Designing a minibinder against TnpV

The binder covers a largely helical surface of the TnpV protein from Eubacteriales, where tryptophan, methionine and valine lie among polar and positively charged side chains. The starting design is a 75-residue helical minibinder. All structures and outcomes here come from modelling each complex and scoring its interface, not from measurement.

Target sequence: MKLTYTNVNGYLIPNLTYKSGEQMEQLGKYGFLRRDYLKNHRNSTYQVMLLQDTIGEHLLEVDKAAREREEVILEQLEEKEPLPDKEKDQMAWVRAANQHRAIAEEIILKELIYA

Starting binder: GEEERVAFVRAFAEEKGISEEHTQAMVELAKGNVYNNEETLQAVLKAVREEPILRELLEILANRYGFFEVLEALN

This is the structural model for those sequences.
């Protein structure tokens, strides 16, 4: 089977079947991070999923779980360290929100993406 | 990486006919320079307000690369 690729939001996505191709177009950042991890560090597993046409389903599942986990982590961080008033200091708010998302990302990468 | 994000922004901007001023603002966003430079953040917000199609670009970047806090700053 010959693989072709489509550029989706700056990433090359293999054109497997209609189902997997459509599923991969729905991925957010964690879905693509999981794909990159499998491709680079679990390549045998990645290739089997390509051949079995299960990669799209797996990446969507991980992407959804990661986003749900991120929401919980961000809520916990805001409770512990409330964000500053966005209307009084927009830059301070953006910096603090970005710091919270960086913390959440590190946790999610370890728990769900690099697992 | 950064190069891929910048290339995507420039391709989007060229396709949609975005001014060079607004394109450069979105390029600086793609480089992550909004977090250390208020002028850069304000240029991005101004560009999105002046060219509504850039909200679509910002939403793509946020979903794909994690710039959600910039998108939320518009609200």
């Amino acid at each position: 089977m010959k693989l072709t690729y489509t550029n989706v939001n700056g990433y090359l996505i293999p054109n497997l079947t209609y189902k997997s191709g459509e599923q991969m177009e729905q991925l957010g950042k964690y879905g693509f991070l999981r794909r990159d991890y499998l491709k680079n560090h679990r390549n045998s597993t990645y290739q089997v999923m390509l051949l079995q046409d299960t990669i799209g389903e797996h990446l969507l599942e991980v992407d959804k779980a990661a986003r749900e986990r991120e929401e919980v982590i961000l809520e916990q961080l805001e409770e512990k360290e409330p964000l500053p008033d966005k209307e009084k200091d927009q830059m301070a708010w953006v910096r603090a929100a970005n710091q919270h998302r960086a913390i959440a990302e590190e946790i999610i990468l370890k728990e769900l993406i690099y697992a | 990486g950064e190069e891929e994000r910048v290339a995507f922004v420039r391709a989007f901007a060229e396709e949609k006919g975005i001014s060079e001023e607004h394109t450069q603002a979105m390029v600086e966003l793609a480089k992550g320079n909004v977090y250390n430079n208020e002028e850069t953040l304000q240029a991005v917000l101004k560009a999105v307000r002046e060219e509504p199609i850039l909200r679509e670009l910002l939403e793509i970047l946020a979903n794909r690369y994690g710039f959600f806090e910039v998108l939320e700053a518009l609200n």

Each mutant is made from, and compared with, the best design so far, called the parent.

1. Q: What does N36→E do in a binder loop? A: Predicted binding is about the same, and the parent stays. Either side chain only grazes target M91 and R95, so the added charge probably has little to engage.

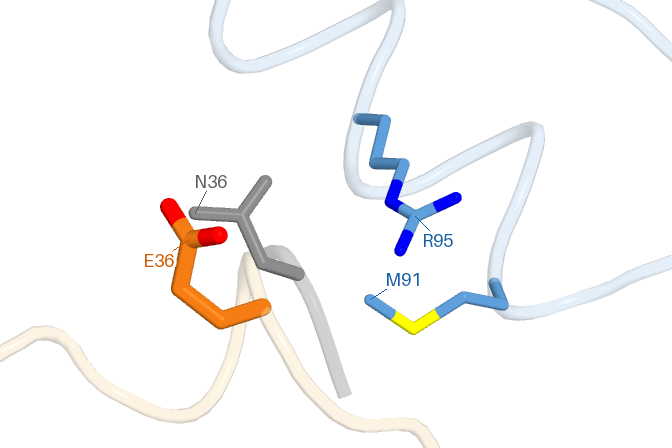
N36→E beside target M91 and R95, with the old side chain gray, the new one orange and target residues blue. The close-ups each come from a single predicted structure, whose polar contacts are dashed; the discussion ignores those that don't recur across predictions.

2. Q: How do E38→H in helix 3 and I60→T, R64→K and Y65→V in helix 4 fare together? A: They are predicted to destabilize the complex greatly and are dropped. In the parent, E38 rests on target M91, I60 on N9, and R64 on N9, Y11 and F32. Binder R64 also hydrogen-bonds to target Y11, and Y65 to the backbone of target N9. The mutant cannot be placed reliably, so no single change can be blamed.

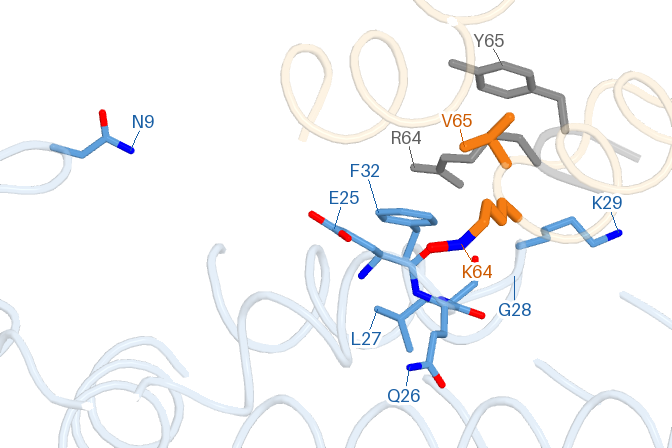
R64→K and Y65→V with target N9, K29, F32 and nearby residues.

3. Q: What follows from I60→K alone, in helix 4? A: Predicted binding is stronger, and this mutant becomes the parent. Isoleucine lies against target N9, whereas lysine makes no lasting target contact. The contacts do not explain the gain, though a charged side chain may suit a position exposed to water.

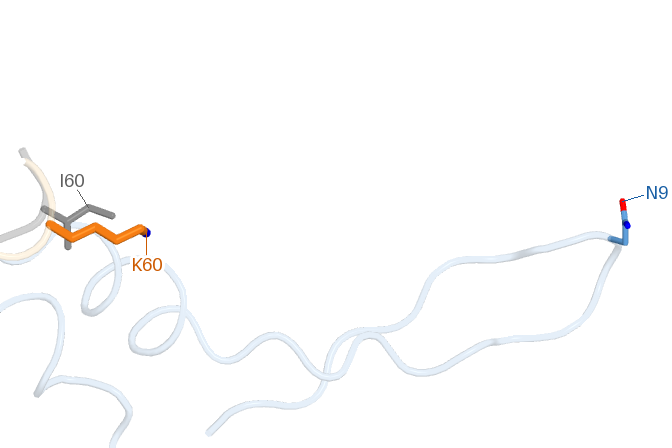
I60→K with target N9.

4. Q: What is the effect of F68→Q in helix 5? A: The modelled interaction gets much stronger, and Q68 is carried forward. Both side chains lie against target R101, but a polar amide may suit that charged neighbor better than a phenyl ring. Elsewhere, binder N63 gains a hydrogen bond to target R67 and E69 gains packing on target A97, while A73 loses its packing on target Q90.

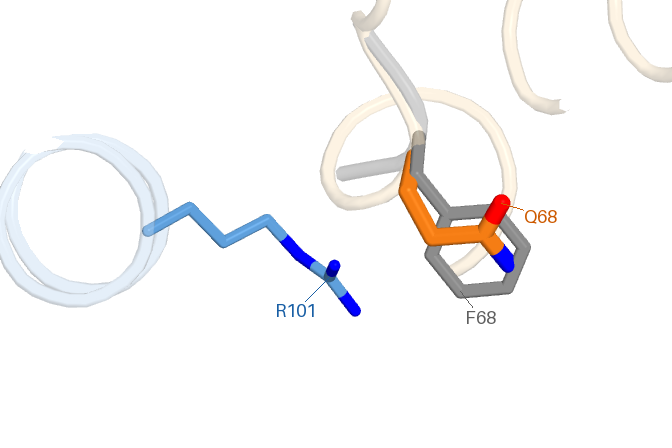
F68→Q with target R101.

5. Q: What about the loop changes N36→E, N37→I and N75→Y, with E69→R in helix 5? A: This mutant is far inferior by the score and is discarded. The parent's loop residues only brush the target, but E69 nestles against target W93, A97 and N98 and forms a salt bridge with R101. Arginine there could repel R101, although the combined changes and the lack of a dependable pose leave this uncertain.

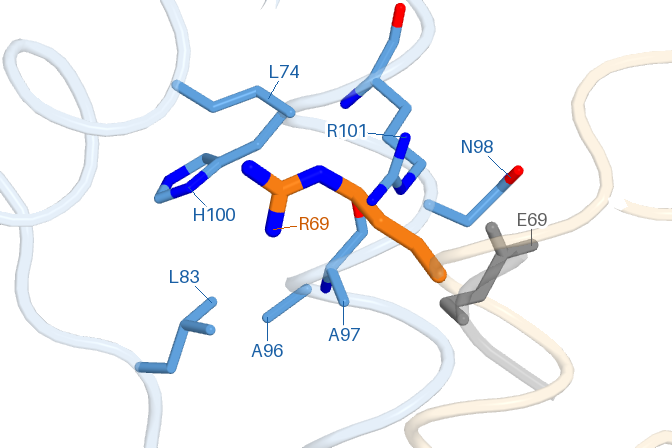
E69→R overlaid on the parent's pose, with target residues including A97, N98 and R101.

6. Q: How does the binder respond to E59→D and Y65→F in helix 4, plus Q68→R and L71→K in helix 5? A: Predicted binding is far weaker, so the parent stands. Binder E59 and L71 have no persistent target contact, Y65 by now only skims target K29, and Q68 leans on target R101. Positive charge near R101 is again a suspect, but no change is isolated and the mutant's placement is unreliable.

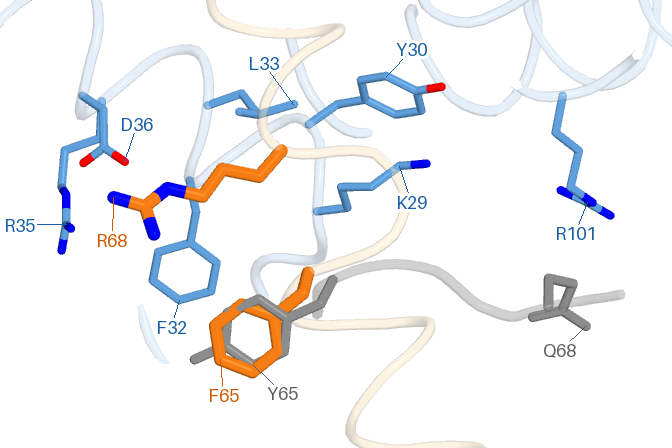
Q68→R and Y65→F overlaid on the parent's pose, with target residues including K29, F32 and R101.

7. Q: What does the loop change N36→Q do? A: The modelled interaction holds steady, and the parent is kept. Asparagine grazes target R95, and the longer glutamine reaches M91 too, apparently too lightly to matter.

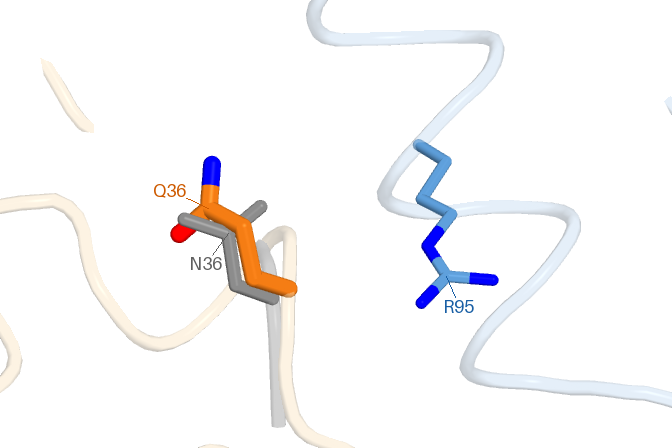
N36→Q with target R95.

8. Q: What happens when E72→D shortens an acid in helix 5? A: Predicted binding hardly changes, and E72 stays. Aspartate preserves the salt bridge with target R101, the packing on W93 and the backbone hydrogen bond to K86. Binder A73 loses its backbone hydrogen bond to target Q90 at no evident cost.

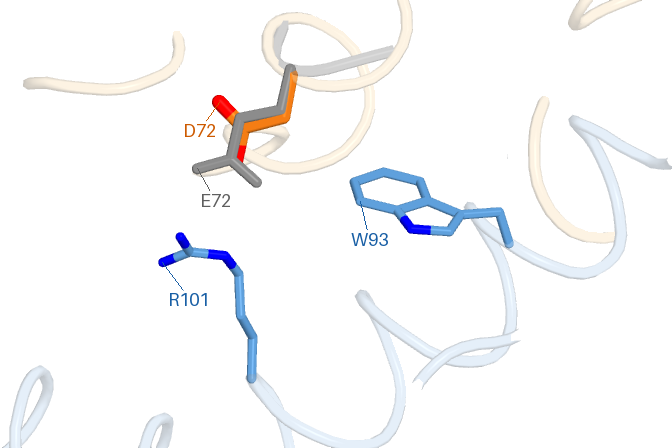
E72→D with target W93 and R101.

9. Q: How does N63→S in helix 4 fare? A: It is predicted to impair binding and is dropped. The backbone-to-backbone hydrogen bond with target K29 survives, but hydrogen bonding to target R67 disappears. Serine is probably too small to sustain or replace those contacts.

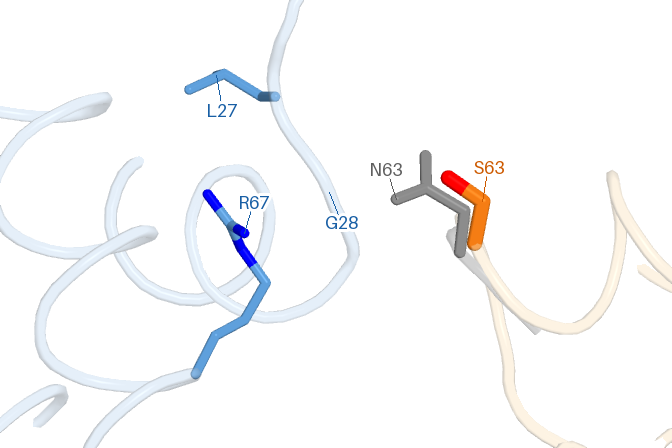
N63→S with target L27, G28 and R67.

10. Q: And N63→W at the same position? A: It is about level with the parent by the score, so N63 remains. Tryptophan keeps the backbone hydrogen bonds to target K29 and R67 but loses the side-chain bond to R67. New packing on target L27, G28 and R67 and hydrogen bonding to the backbone of Q26 and L27 may compensate.

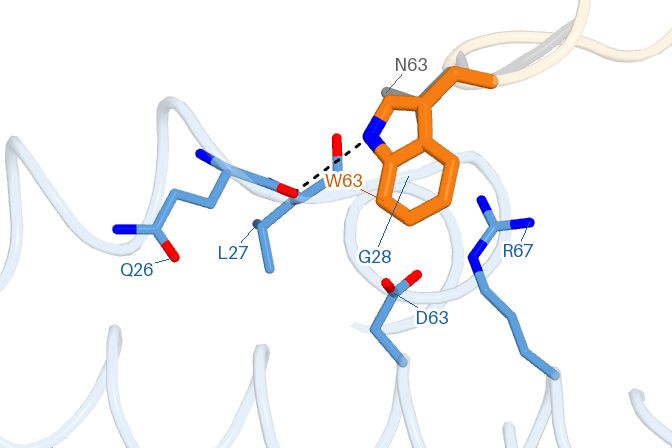
N63→W with target Q26, L27, G28, D63 and R67.

11. Q: What comes of Y65→Q in helix 4? A: The modelled interaction gets much weaker, and the change is rejected. A faint contact with target K29 vanishes, and binder E69 no longer packs against target A97. These losses seem small for the effect, so the ring may help hold the binder's own helices in position.

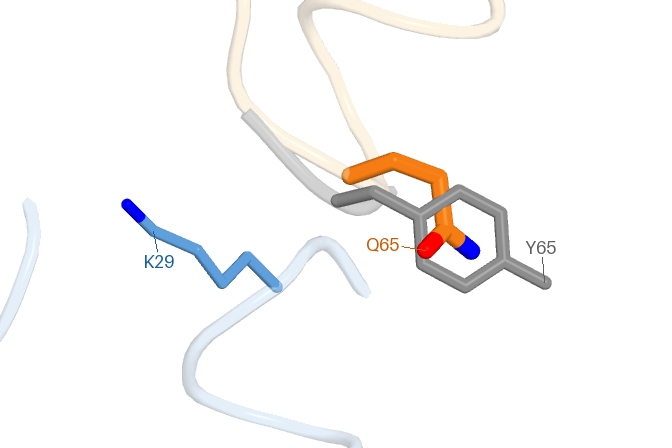
Y65→Q with target K29.

12. Q: What does E72→Y do in helix 5? A: It is predicted to destabilize the complex markedly, and E72 stays. Tyrosine retains the contacts with target K86 and W93, and binder A73 regains packing on target Q90, but the salt bridge with R101 is gone. Since aspartate is tolerated, lost charge or added bulk is the likely cause.

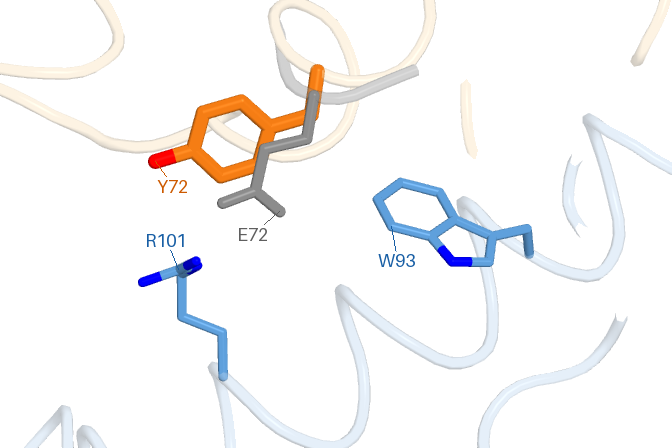
E72→Y with target W93 and R101.

13. Q: What is the result of N75→E at the binder's tail? A: Predicted binding is essentially unchanged, and the parent stands. Both residues merely brush target K86, and the acid forms no salt bridge with it.

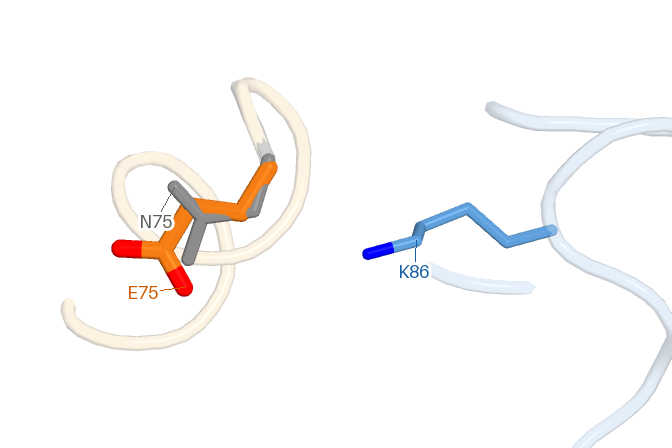
N75→E with target K86.

14. Q: How does E69→S in helix 5 turn out? A: The score is about the same, and the change is not adopted. Serine still fits against target A97 and N98 but gives up W93 and the salt bridge with R101, while binder Y35 gains a hydrogen bond to target N98. An acid at position 69 thus appears dispensable.

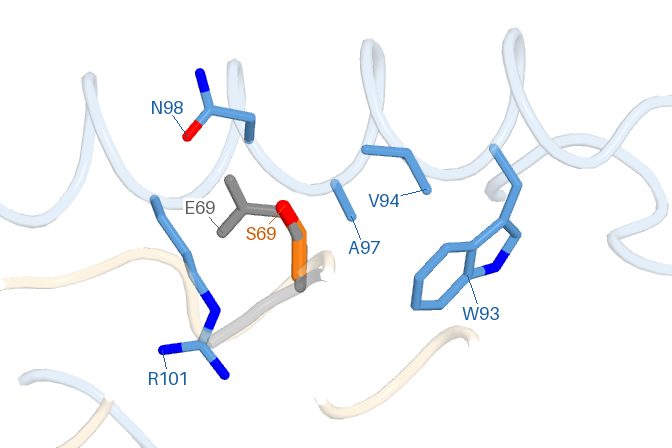
E69→S with target W93, V94, A97, N98 and R101.

15. Q: What follows from Q42→N in helix 3? A: The modelled interaction is much as before, and Q42 is retained. The shorter amide trades a hydrogen bond to target Q90 for a glancing contact, suggesting that this bond contributes little.

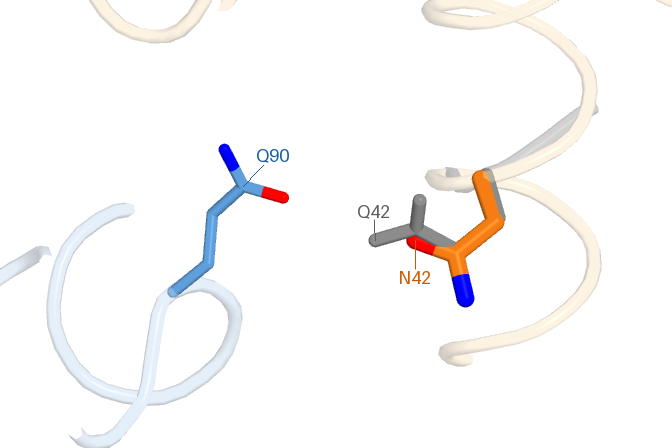
Q42→N with target Q90.

16. Q: What do L41→K and L45→F in helix 3, R64→Y in helix 4 and A73→L in helix 5 do together? A: They are predicted to impair binding severely, and the parent stays. In the parent, L41 rests on target M91 and V94, L45 on Q90 and R64 on F32, while the backbone of A73 hydrogen-bonds to target Q90. Lysine may suit the nonpolar M91 and V94 poorly, but without a trustworthy pose or separate tests the cause remains open.

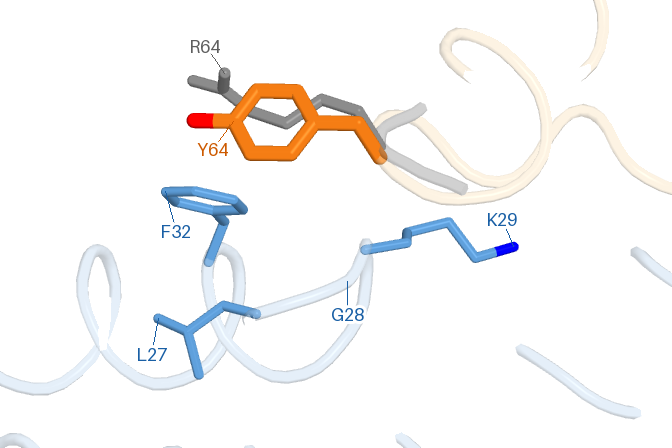
R64→Y overlaid on the parent's pose, with target L27, G28, K29 and F32.

17. Q: What do N36→Q in the loop, Y65→F in helix 4, and E69→P and A73→L in helix 5 do together? A: They are predicted to stabilize the complex, and all are carried forward. Binder Q36 and F65 touch the target only lightly, like the residues they replace. P69 cannot form the salt bridge but sits against target W93, A97, N98 and R101. L73 exchanges alanine's backbone hydrogen bond to target Q90 for packing across K86, Q90, W93 and V94. Binder L41 loses its packing on target V94, and E72 its backbone hydrogen bond to target K86. Broader nonpolar contact around W93 plausibly outweighs these losses, though no single change can take the credit.

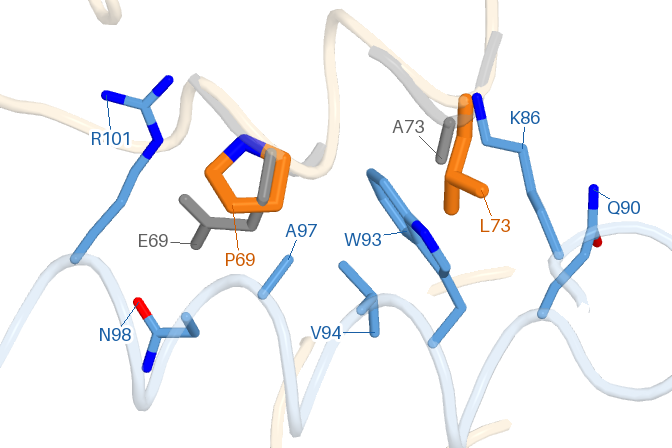
E69→P and A73→L with target K86, Q90, W93, V94, A97, N98 and R101.

Mutant 17 is the best design overall, far superior to the start by the score and with a confidently predicted interface. It carries N36→Q, I60→K, Y65→F, F68→Q, E69→P and A73→L.

Final binder: GEEERVAFVRAFAEEKGISEEHTQAMVELAKGNVYQNEETLQAVLKAVREEPILRELLEKLANRFGFQPVLELLN

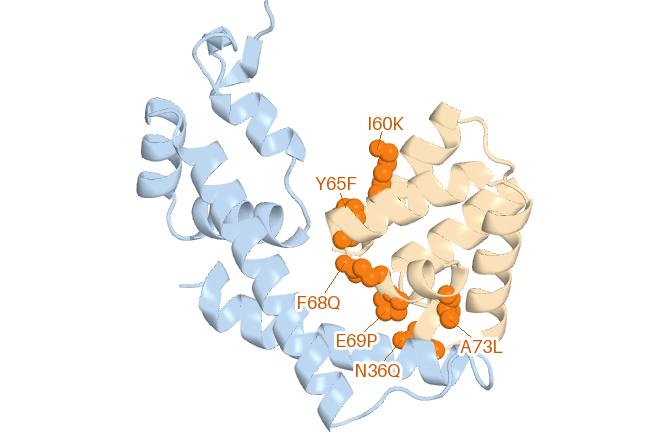
The whole final complex, with the target pale blue, the binder pale orange and side chains that differ from the start as orange spheres.

The predictions favor a binder that covers the target's helical face from Q90 to R101. Binder Y35, E38 and L41 cover the area around target M91, V94 and N98, while positions 68, 69, 72 and 73 gather around target W93 and R101. Glutamine is favored over phenylalanine at 68, and proline at 69 with leucine at 73 does well within a combination. Position 72 favors an acid over tyrosine, although the final model keeps only its packing on W93, without the salt bridge.

On helix 4, position 63 holds the target backbone near K29 and accepts asparagine or tryptophan, while R64 rests on target F32. Lysine is favored over isoleucine at 60, and an aromatic ring appears to matter at 65 despite little direct contact. Positions 36, 42 and 75 tolerate the single changes tried. The predictions argue against serine at 63, glutamine at 65 and tyrosine at 72. Less certainly, because the evidence comes from combined changes, they also argue against placing positive charge beside target R101 or on the nonpolar patch of M91 and V94.